User: Which surface of the target does this nanobody cover? The target is the ribonuclease P protein component from Candidatus Firestonebacteria.

Target: MIDSLTSNEVKKLFEKGKRIRGRDISLIIGESGSGHFRFAVLPAKVKPAVKRNAVRRAVREAVRNLREELPKKKTAAIITSEKILKKSKEEILSIVKKMFTESGLL

Starting nanobody: EVQLVESGGGLVQPGGSLRLSCAASGYTSEMVFAGWYRQAPGKGREFVAAINNDGDAFYADSVKGRFTISRDNSKNTVYLQMNSLRAEDTAVYYCAAESDDDDGGHYWGQGTQVTVSS

Backbone model:
Amino acid sequence: MIDSLTSNEVKKLFEKGKRIRGRDISLIIGESGSGHFRFAVLPAKVKPAVKRNAVRRAVREAVRNLREELPKKKTAAIITSEKILKKSKEEILSIVKKMFTESGLL
Amino acid sequence: EVQLVESGGGLVQPGGSLRLSCAASGYTSEMVFAGWYRQAPGKGREFVAAINNDGDAFYADSVKGRFTISRDNSKNTVYLQMNSLRAEDTAVYYCAAESDDDDGGHYWGQGTQVTVSS
Repeated sequence: MIDSLTSNEVKKLFEKGKRIRGRDISLIIGESGSGHFRFAVLPAKVKPAVKRNAVRRAVREAVRNLREELPKKKTAAIITSEKILKKSKEEILSIVKKMFTESGLL
Repeated sequence: EVQLVESGGGLVQPGGSLRLSCAASGYTSEMVFAGWYRQAPGKGREFVAAINNDGDAFYADSVKGRFTISRDNSKNTVYLQMNSLRAEDTAVYYCAAESDDDDGGHYWGQGTQVTVSS
């Protein structure tokens, strides 16, 4: 899995992305041409760089724990807020896993 | 509800420049992605550029090196600086955005005409 999106993947997200909304995170699901699952974490309404990076690290860890189950032909934009930082690692993993299951990634 | 309003279109000579703006208004939402598409008469809508809320920019090959997308989060506004314009850049340019609001927003603006003609 790769923690970045190409311009073609961003194009496909805007054109044809499947949008799934959740209480704690939201997803936009697209297609990957790279042979890897690719994703980006987009912290919404989080201004300080330290907090933005903390949100990205917390969500990336949850995605990493699901690595072996993730489809190689898909991309995801993962939208969340700094409120995710109030949750434990186990809670974040559960949230991500639930949303990935509902979206068909798992 | 988020509204996207484009401005800055117009008539320009080949080799000229224009700067498009896209302002978001409504409930206080953040554009987590924002971008530009264009549509020439009789053609399908074509991706031009996008920018995420970290400032990472993404471009179509046809505009790379000539166009620059940017954003000003304090004004909730996205810009497209278009340089070295060509006749084939003639199109209606549409702003699009993905919002973090509760209404699950993928929003489009009304479009602004860009015409490149001598």

Advisor: It covers the target's first helix, including V10 and F14, and neighbouring strands bearing I28, L42 and I79. Basic target residues R19, R21, K45, R52 and R56 ring this hydrophobic patch. Numbering is sequential along each chain, not an antibody scheme. Every structure and binding outcome here is computed, not measured.

User: Is the D54N/G104L variant an improvement or a regression?

Advisor: A large predicted regression, with no reliable binding pose. In CDR2, D54 forms salt bridges with target R52 and R56, which neutral asparagine cannot replace. Leucine also adds bulk in CDR3 near target R21, so either mutation could be responsible.

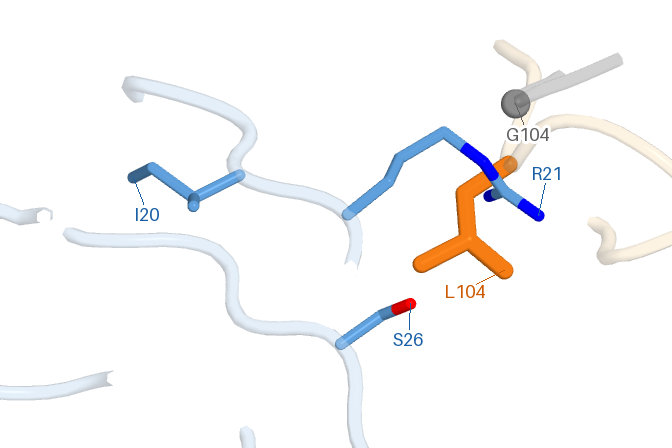
G104L near target I20, R21 and S26, overlaid on the earlier pose, with the old side chain gray, the new one orange and target residues blue. Throughout, dashed lines are the polar contacts of just the one model drawn; the text counts only contacts that most of the models share.

User: How should T28Y/N53M/H106M affect complex formation?

Advisor: It is predicted to be strongly disfavoured, and the placement becomes uncertain. In the current lead, CDR1's T28 backbone hydrogen-bonds to target K45, CDR2's N53 to target P43 and R52, and CDR3's H106 to target R19. Methionine probably cannot replace those polar side chains.

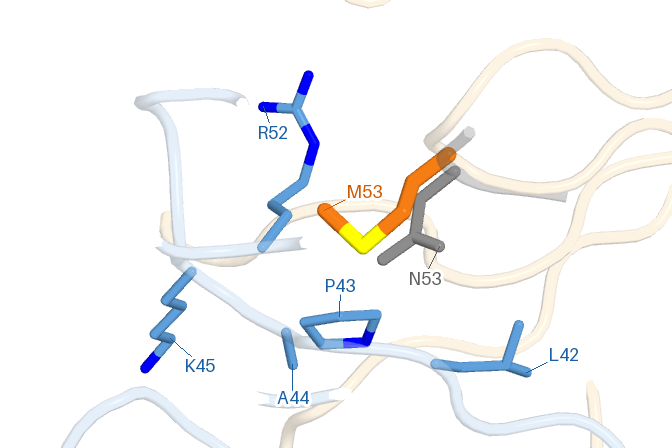
N53M beside target P43 and R52.

User: Is complex formation favoured or disfavoured by E30G/E98Y?

Advisor: Disfavoured, in the prediction. CDR1's E30 lies against target A44 and K45 and hydrogen-bonds to the K45 backbone, whereas glycine makes no lasting contact. In CDR3, Y98 trades a salt bridge with target R19 for contact with target F14. The two effects are not separated.

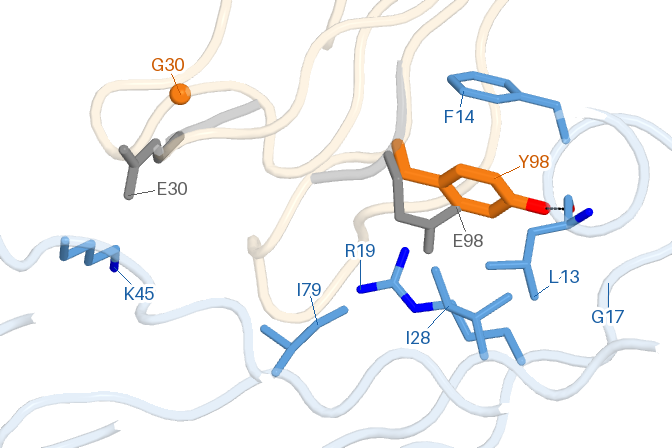
E98Y and E30G with target F14, R19, I28 and K45.

User: Does D100V compromise binding?

Advisor: No, it is a predicted improvement and becomes the current lead. This CDR3 position loses its salt bridge to target K45 but stays against target A44, while binder H106 gains a hydrogen bond to the target's F14 backbone. Valine may suit this partly nonpolar spot better than a carboxylate.

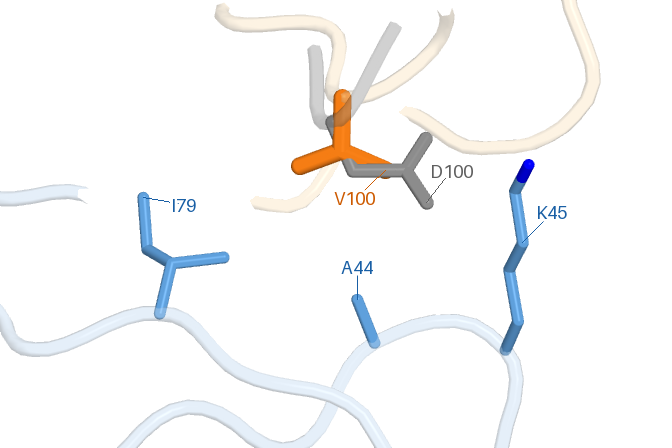
D100V beside target A44, K45 and I79.

User: What does V32R/F33Y do to binding?

Advisor: It sharply weakens predicted binding, leaving no dependable pose. These CDR1 residues face hydrophobic surface: V32 meets target I79, and F33 meets target V10, F14 and L42. Burying a charge and a hydroxyl there is probably costly.

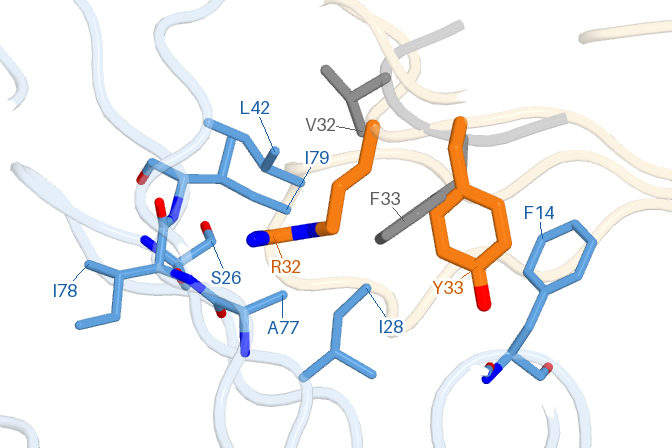
F33Y and V32R overlaid on the earlier pose, near target V10, F14, L42 and I79.

User: Does S29D/N53Q/A97G improve on the current lead or regress?

Advisor: It regresses badly in the model. CDR1's D29 moves closer to target K45, Q53 keeps the hydrogen bond to the target's P43 backbone, and CDR3's G97 loses a faint contact with target F14. Binder E30 and N52 also lose contacts, suggesting that the loops shift.

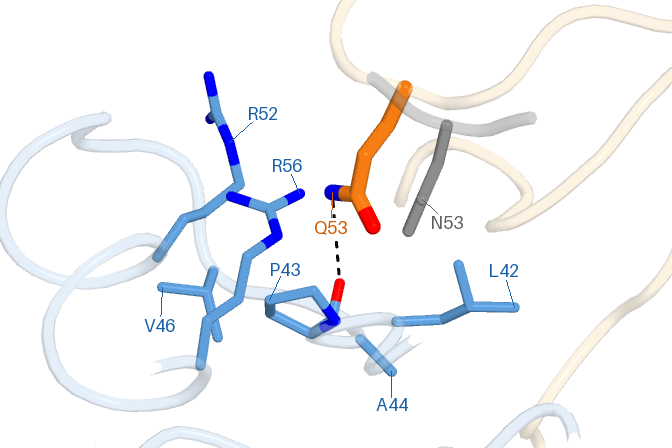
N53Q beside target P43 and R52.

User: What is the forecast for E30G/F58Y?

Advisor: Complex formation is predicted to be disfavoured. In CDR2, Y58 meets target S7 and V10 just as phenylalanine does. G30 again gives up the hydrogen bond to the target's K45 backbone, making it the likelier cause.

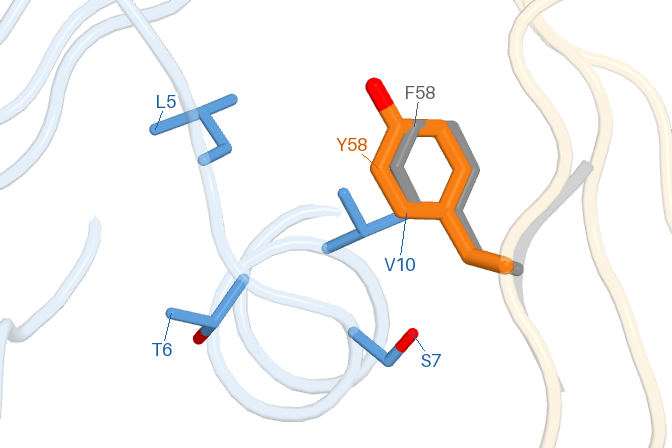
F58Y beside target S7 and V10.

User: Does F33V/H106E favour or disfavour the complex?

Advisor: The prediction strongly disfavours it and yields no clear pose. Valine is probably too short to span target V10, F14 and L42. Glutamate also replaces a histidine ring that rests against target F14 and R19.

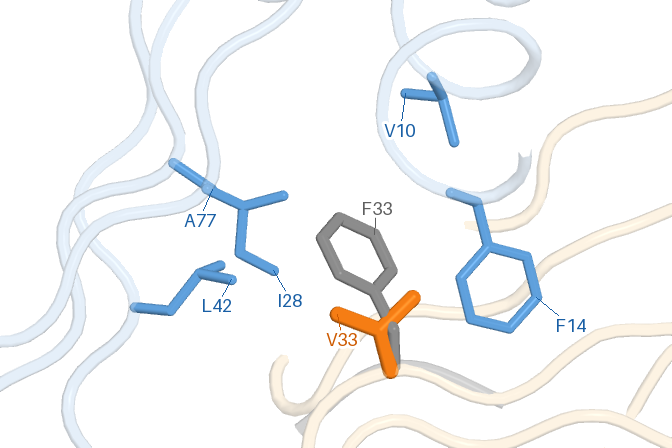
F33V overlaid on the earlier pose, near target V10, F14 and L42.

User: Does A50Q compromise binding?

Advisor: Yes, severely, according to the model, which cannot settle on a pose. CDR2's A50 sits directly against target F14, where a longer, polar side chain probably has no room.

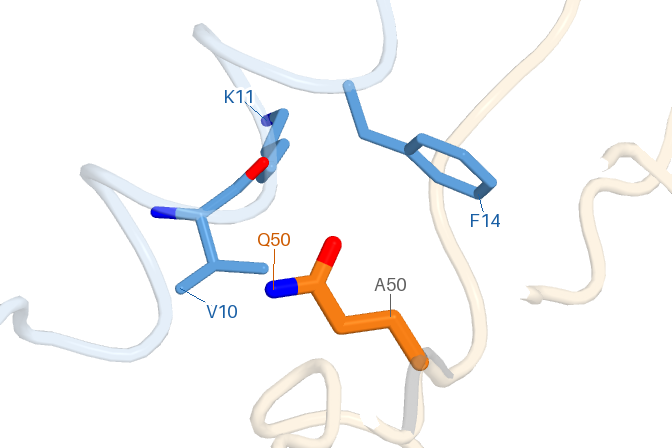
A50Q overlaid on the earlier pose, near target V10, K11 and F14.

User: What does V32A/E98Y/G104E do?

Advisor: It strengthens predicted binding, and all three mutations carry forward. A32 still meets target I79, and E104 makes no persistent contact. Y98 gives up the salt bridge to target R19, but contacts target F14 and I28 and hydrogen-bonds to the target's L13 backbone. Better hydrophobic coverage may help, with E30 retained this time, though no mutation is isolated.

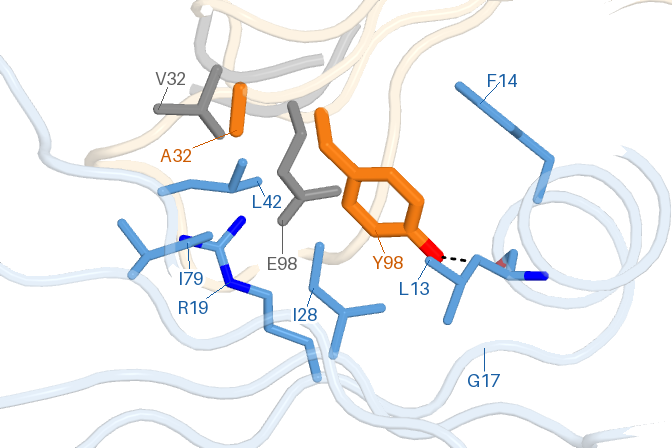
E98Y and V32A with target L13, F14, I28 and I79.

User: Is S29N/F58L/G105D an improvement or a regression?

Advisor: A large predicted regression, without a trustworthy pose. Leucine removes the aromatic ring lying against target S7 and V10, a plausible cost. Binder S29 and CDR3's G105 only graze target K45 and R19, so contacts say little about their share.

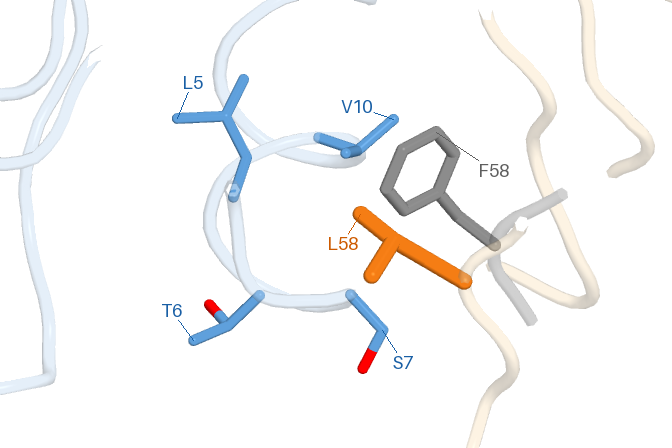
F58L beside target S7 and V10.

User: What should S29D/N53T do to complex formation?

Advisor: It is predicted to be heavily disfavoured. D29 makes no lasting contact, and T53 loses the hydrogen bond to the target's P43 backbone, only brushing target L42 and P43. Threonine may lack the necessary reach.

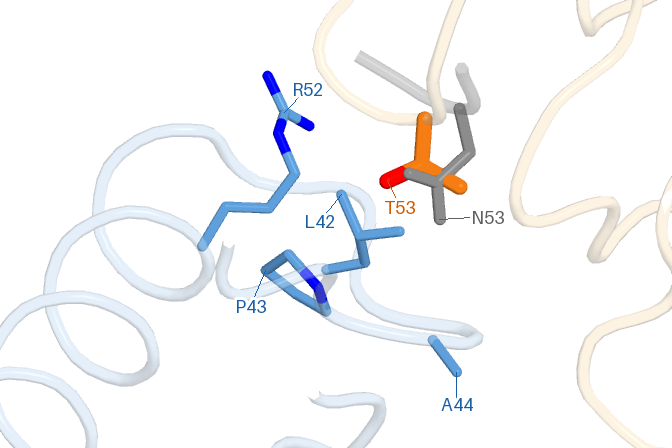
N53T beside target L42 and P43.

User: Is the complex favoured or disfavoured by F58Y/Y98I?

Advisor: Favoured, by prediction, making this the current lead. Y58 now reaches target L5 as well as S7 and V10. I98 loses tyrosine's hydrogen bond but nestles against target L13, F14 and I28, while binder F33 gains target I28 and A77. A tighter hydrophobic core is a plausible explanation, though the mutations share the credit.

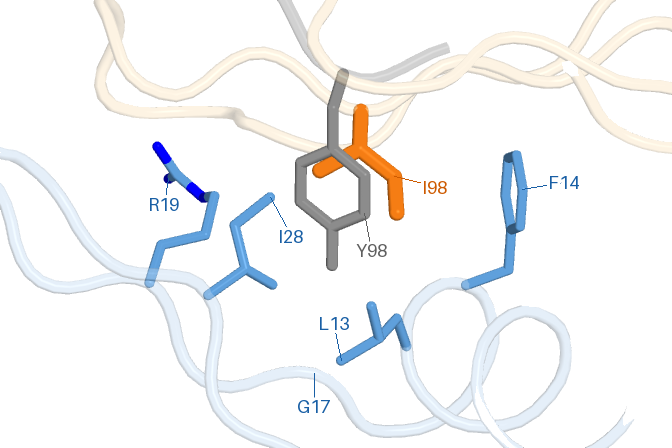
Y98I beside target L13, F14 and I28.

User: Does S99V/G105S compromise binding?

Advisor: No, it is a predicted improvement, and both CDR3 mutations are kept. S105 rests against target R19, and binder H106 gains a hydrogen bond to the target's L13 backbone. However, V99 loses a backbone hydrogen bond to target R19, and several bonds to target R21 disappear, so the contacts do not clearly explain the gain.

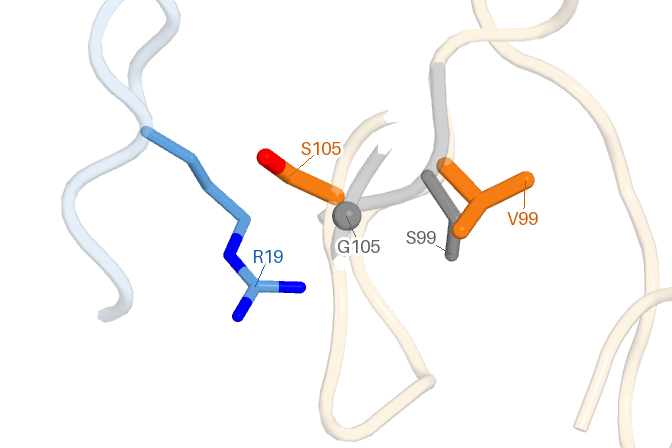
G105S and S99V beside target R19.

User: What does N53Y do to binding?

Advisor: It weakens predicted binding. Tyrosine touches target A44 but loses the hydrogen bonds to target P43 and R52, and binder E30 loses its hold on target A44 and K45. A compact amide seems to fit here better than a bulky ring.

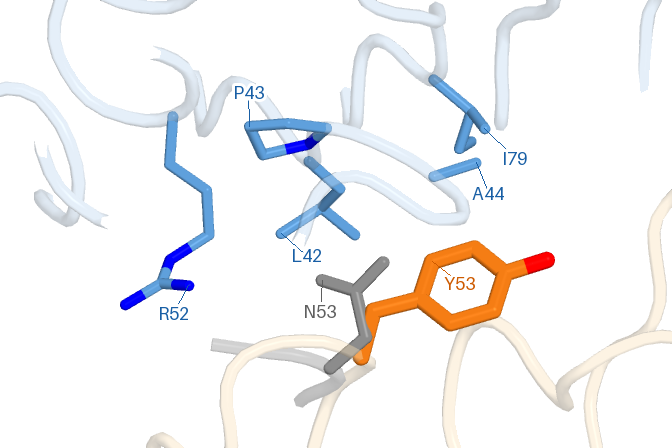
N53Y beside target P43, A44 and R52.

User: Is F33R an improvement or a regression?

Advisor: A severe predicted regression, with no credible pose. F33 now contacts target V10, L13, F14, L42 and A77. Arginine would bury a charge in that hydrophobic pocket, which probably explains the result.

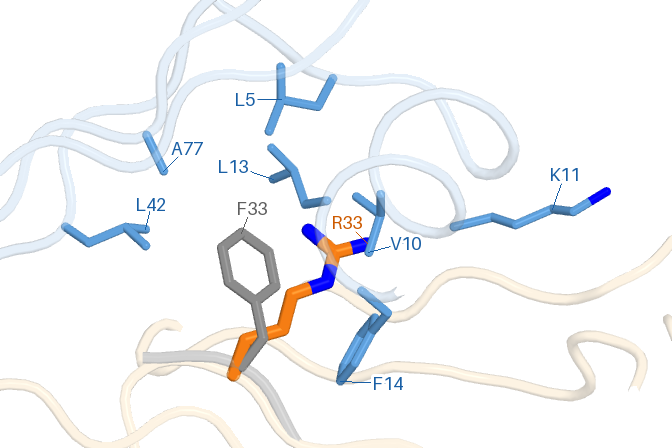
F33R overlaid on the earlier pose, near target V10, L13, F14, L42 and A77.

User: How does complex formation fare with I98Y/D102G/H106E?

Advisor: It is predicted to be strongly disfavoured, with the pose unresolved. In the current lead, I98 meets target L13, F14 and I28, CDR3's D102 backbone bonds to target R19, and H106 bonds to the target's L13 and F14 backbones. Since an earlier lead accommodates Y98, losing histidine or loosening the loop with glycine seems the likelier cause.

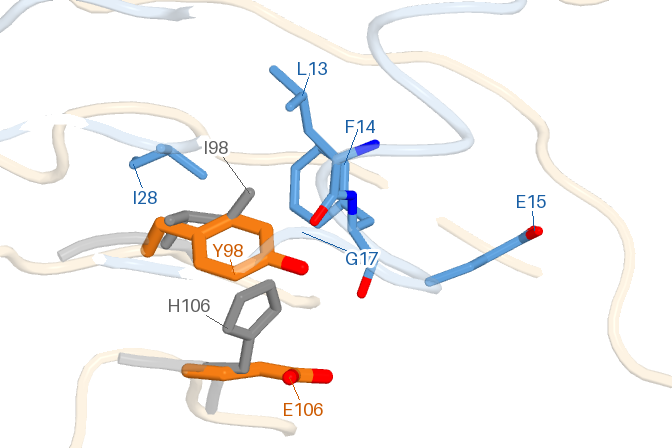
I98Y and H106E overlaid on the earlier pose, near target L13, F14 and I28.

User: Does F33A/N53T favour or disfavour the complex?

Advisor: The model strongly disfavours it and finds no convincing placement. Alanine would leave the pocket around target F14 and L42 largely empty, while threonine may again miss the target's P43 backbone.

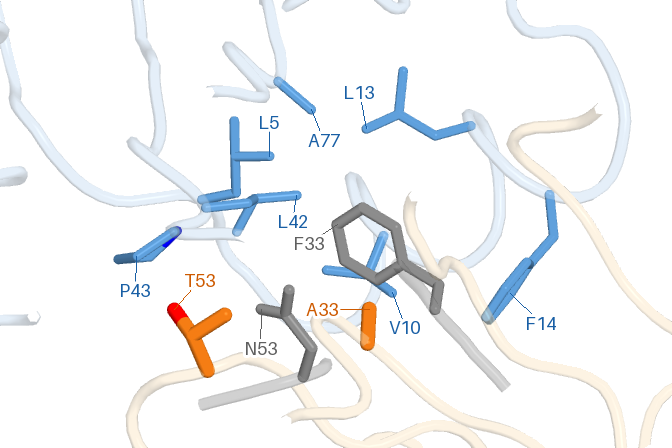
F33A and N53T with target F14, L42 and P43.

User: Does F33A/I98Y compromise binding?

Advisor: Yes, drastically in the prediction, and again no pose is reliable. Both positions contact target L13 and F14, and a larger ring at binder position 98 apparently cannot make up for the one removed at 33.

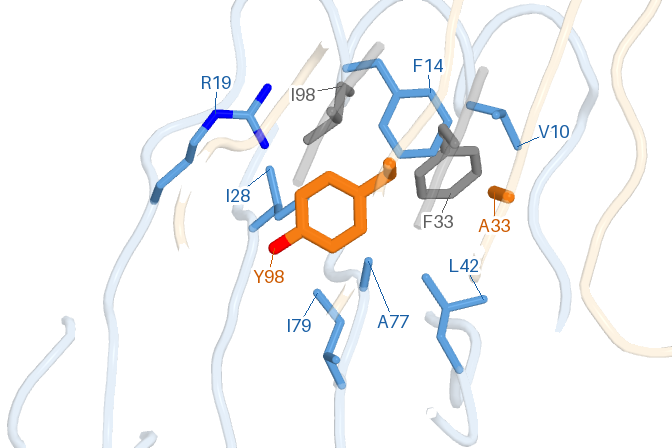
F33A and I98Y with target F14, I28 and L42.

User: Which design is best overall?

Advisor: The one carrying V32A/F58Y/E98I/S99V/D100V/G104E/G105S. It is predicted to bind far better than the start, with a confidently modelled interface.

Final nanobody: EVQLVESGGGLVQPGGSLRLSCAASGYTSEMAFAGWYRQAPGKGREFVAAINNDGDAYYADSVKGRFTISRDNSKNTVYLQMNSLRAEDTAVYYCAAIVVDDDESHYWGQGTQVTVSS

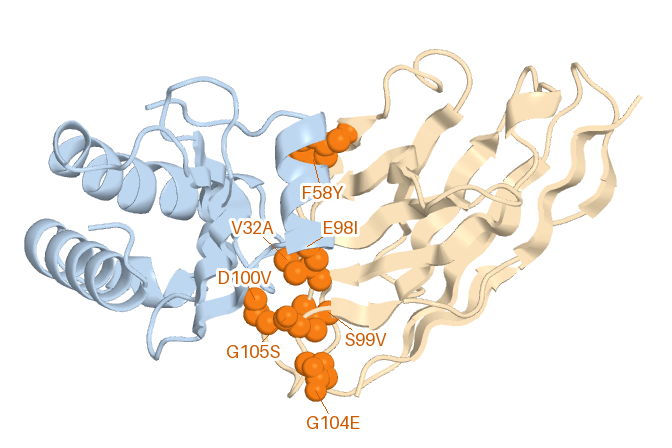
The final complex, with the target pale blue, the binder pale orange and side chains differing from the start as orange spheres.

User: What does this target want from a binder?

Advisor: The predictions favour hydrophobic coverage around target F14: phenylalanine at binder position 33, a small alanine at 50, isoleucine at 98, valine at 100 and an aromatic ring at 58. Framework Y37 and F47 also lie against the target's first helix throughout the lead series' start and end points.

At the rim, they favour keeping binder N53 and H106 for hydrogen bonds to the target backbone, E30 beside target K45, and D54 paired with target R52 and R56. Of these, only N53 is tested alone.

They argue against charge or shrinkage at binder position 33 and added bulk at 50 or 53. Although the target is basic, not every salt bridge is worth keeping: the best design replaces the acids at 98 and 100 with branched hydrophobic side chains.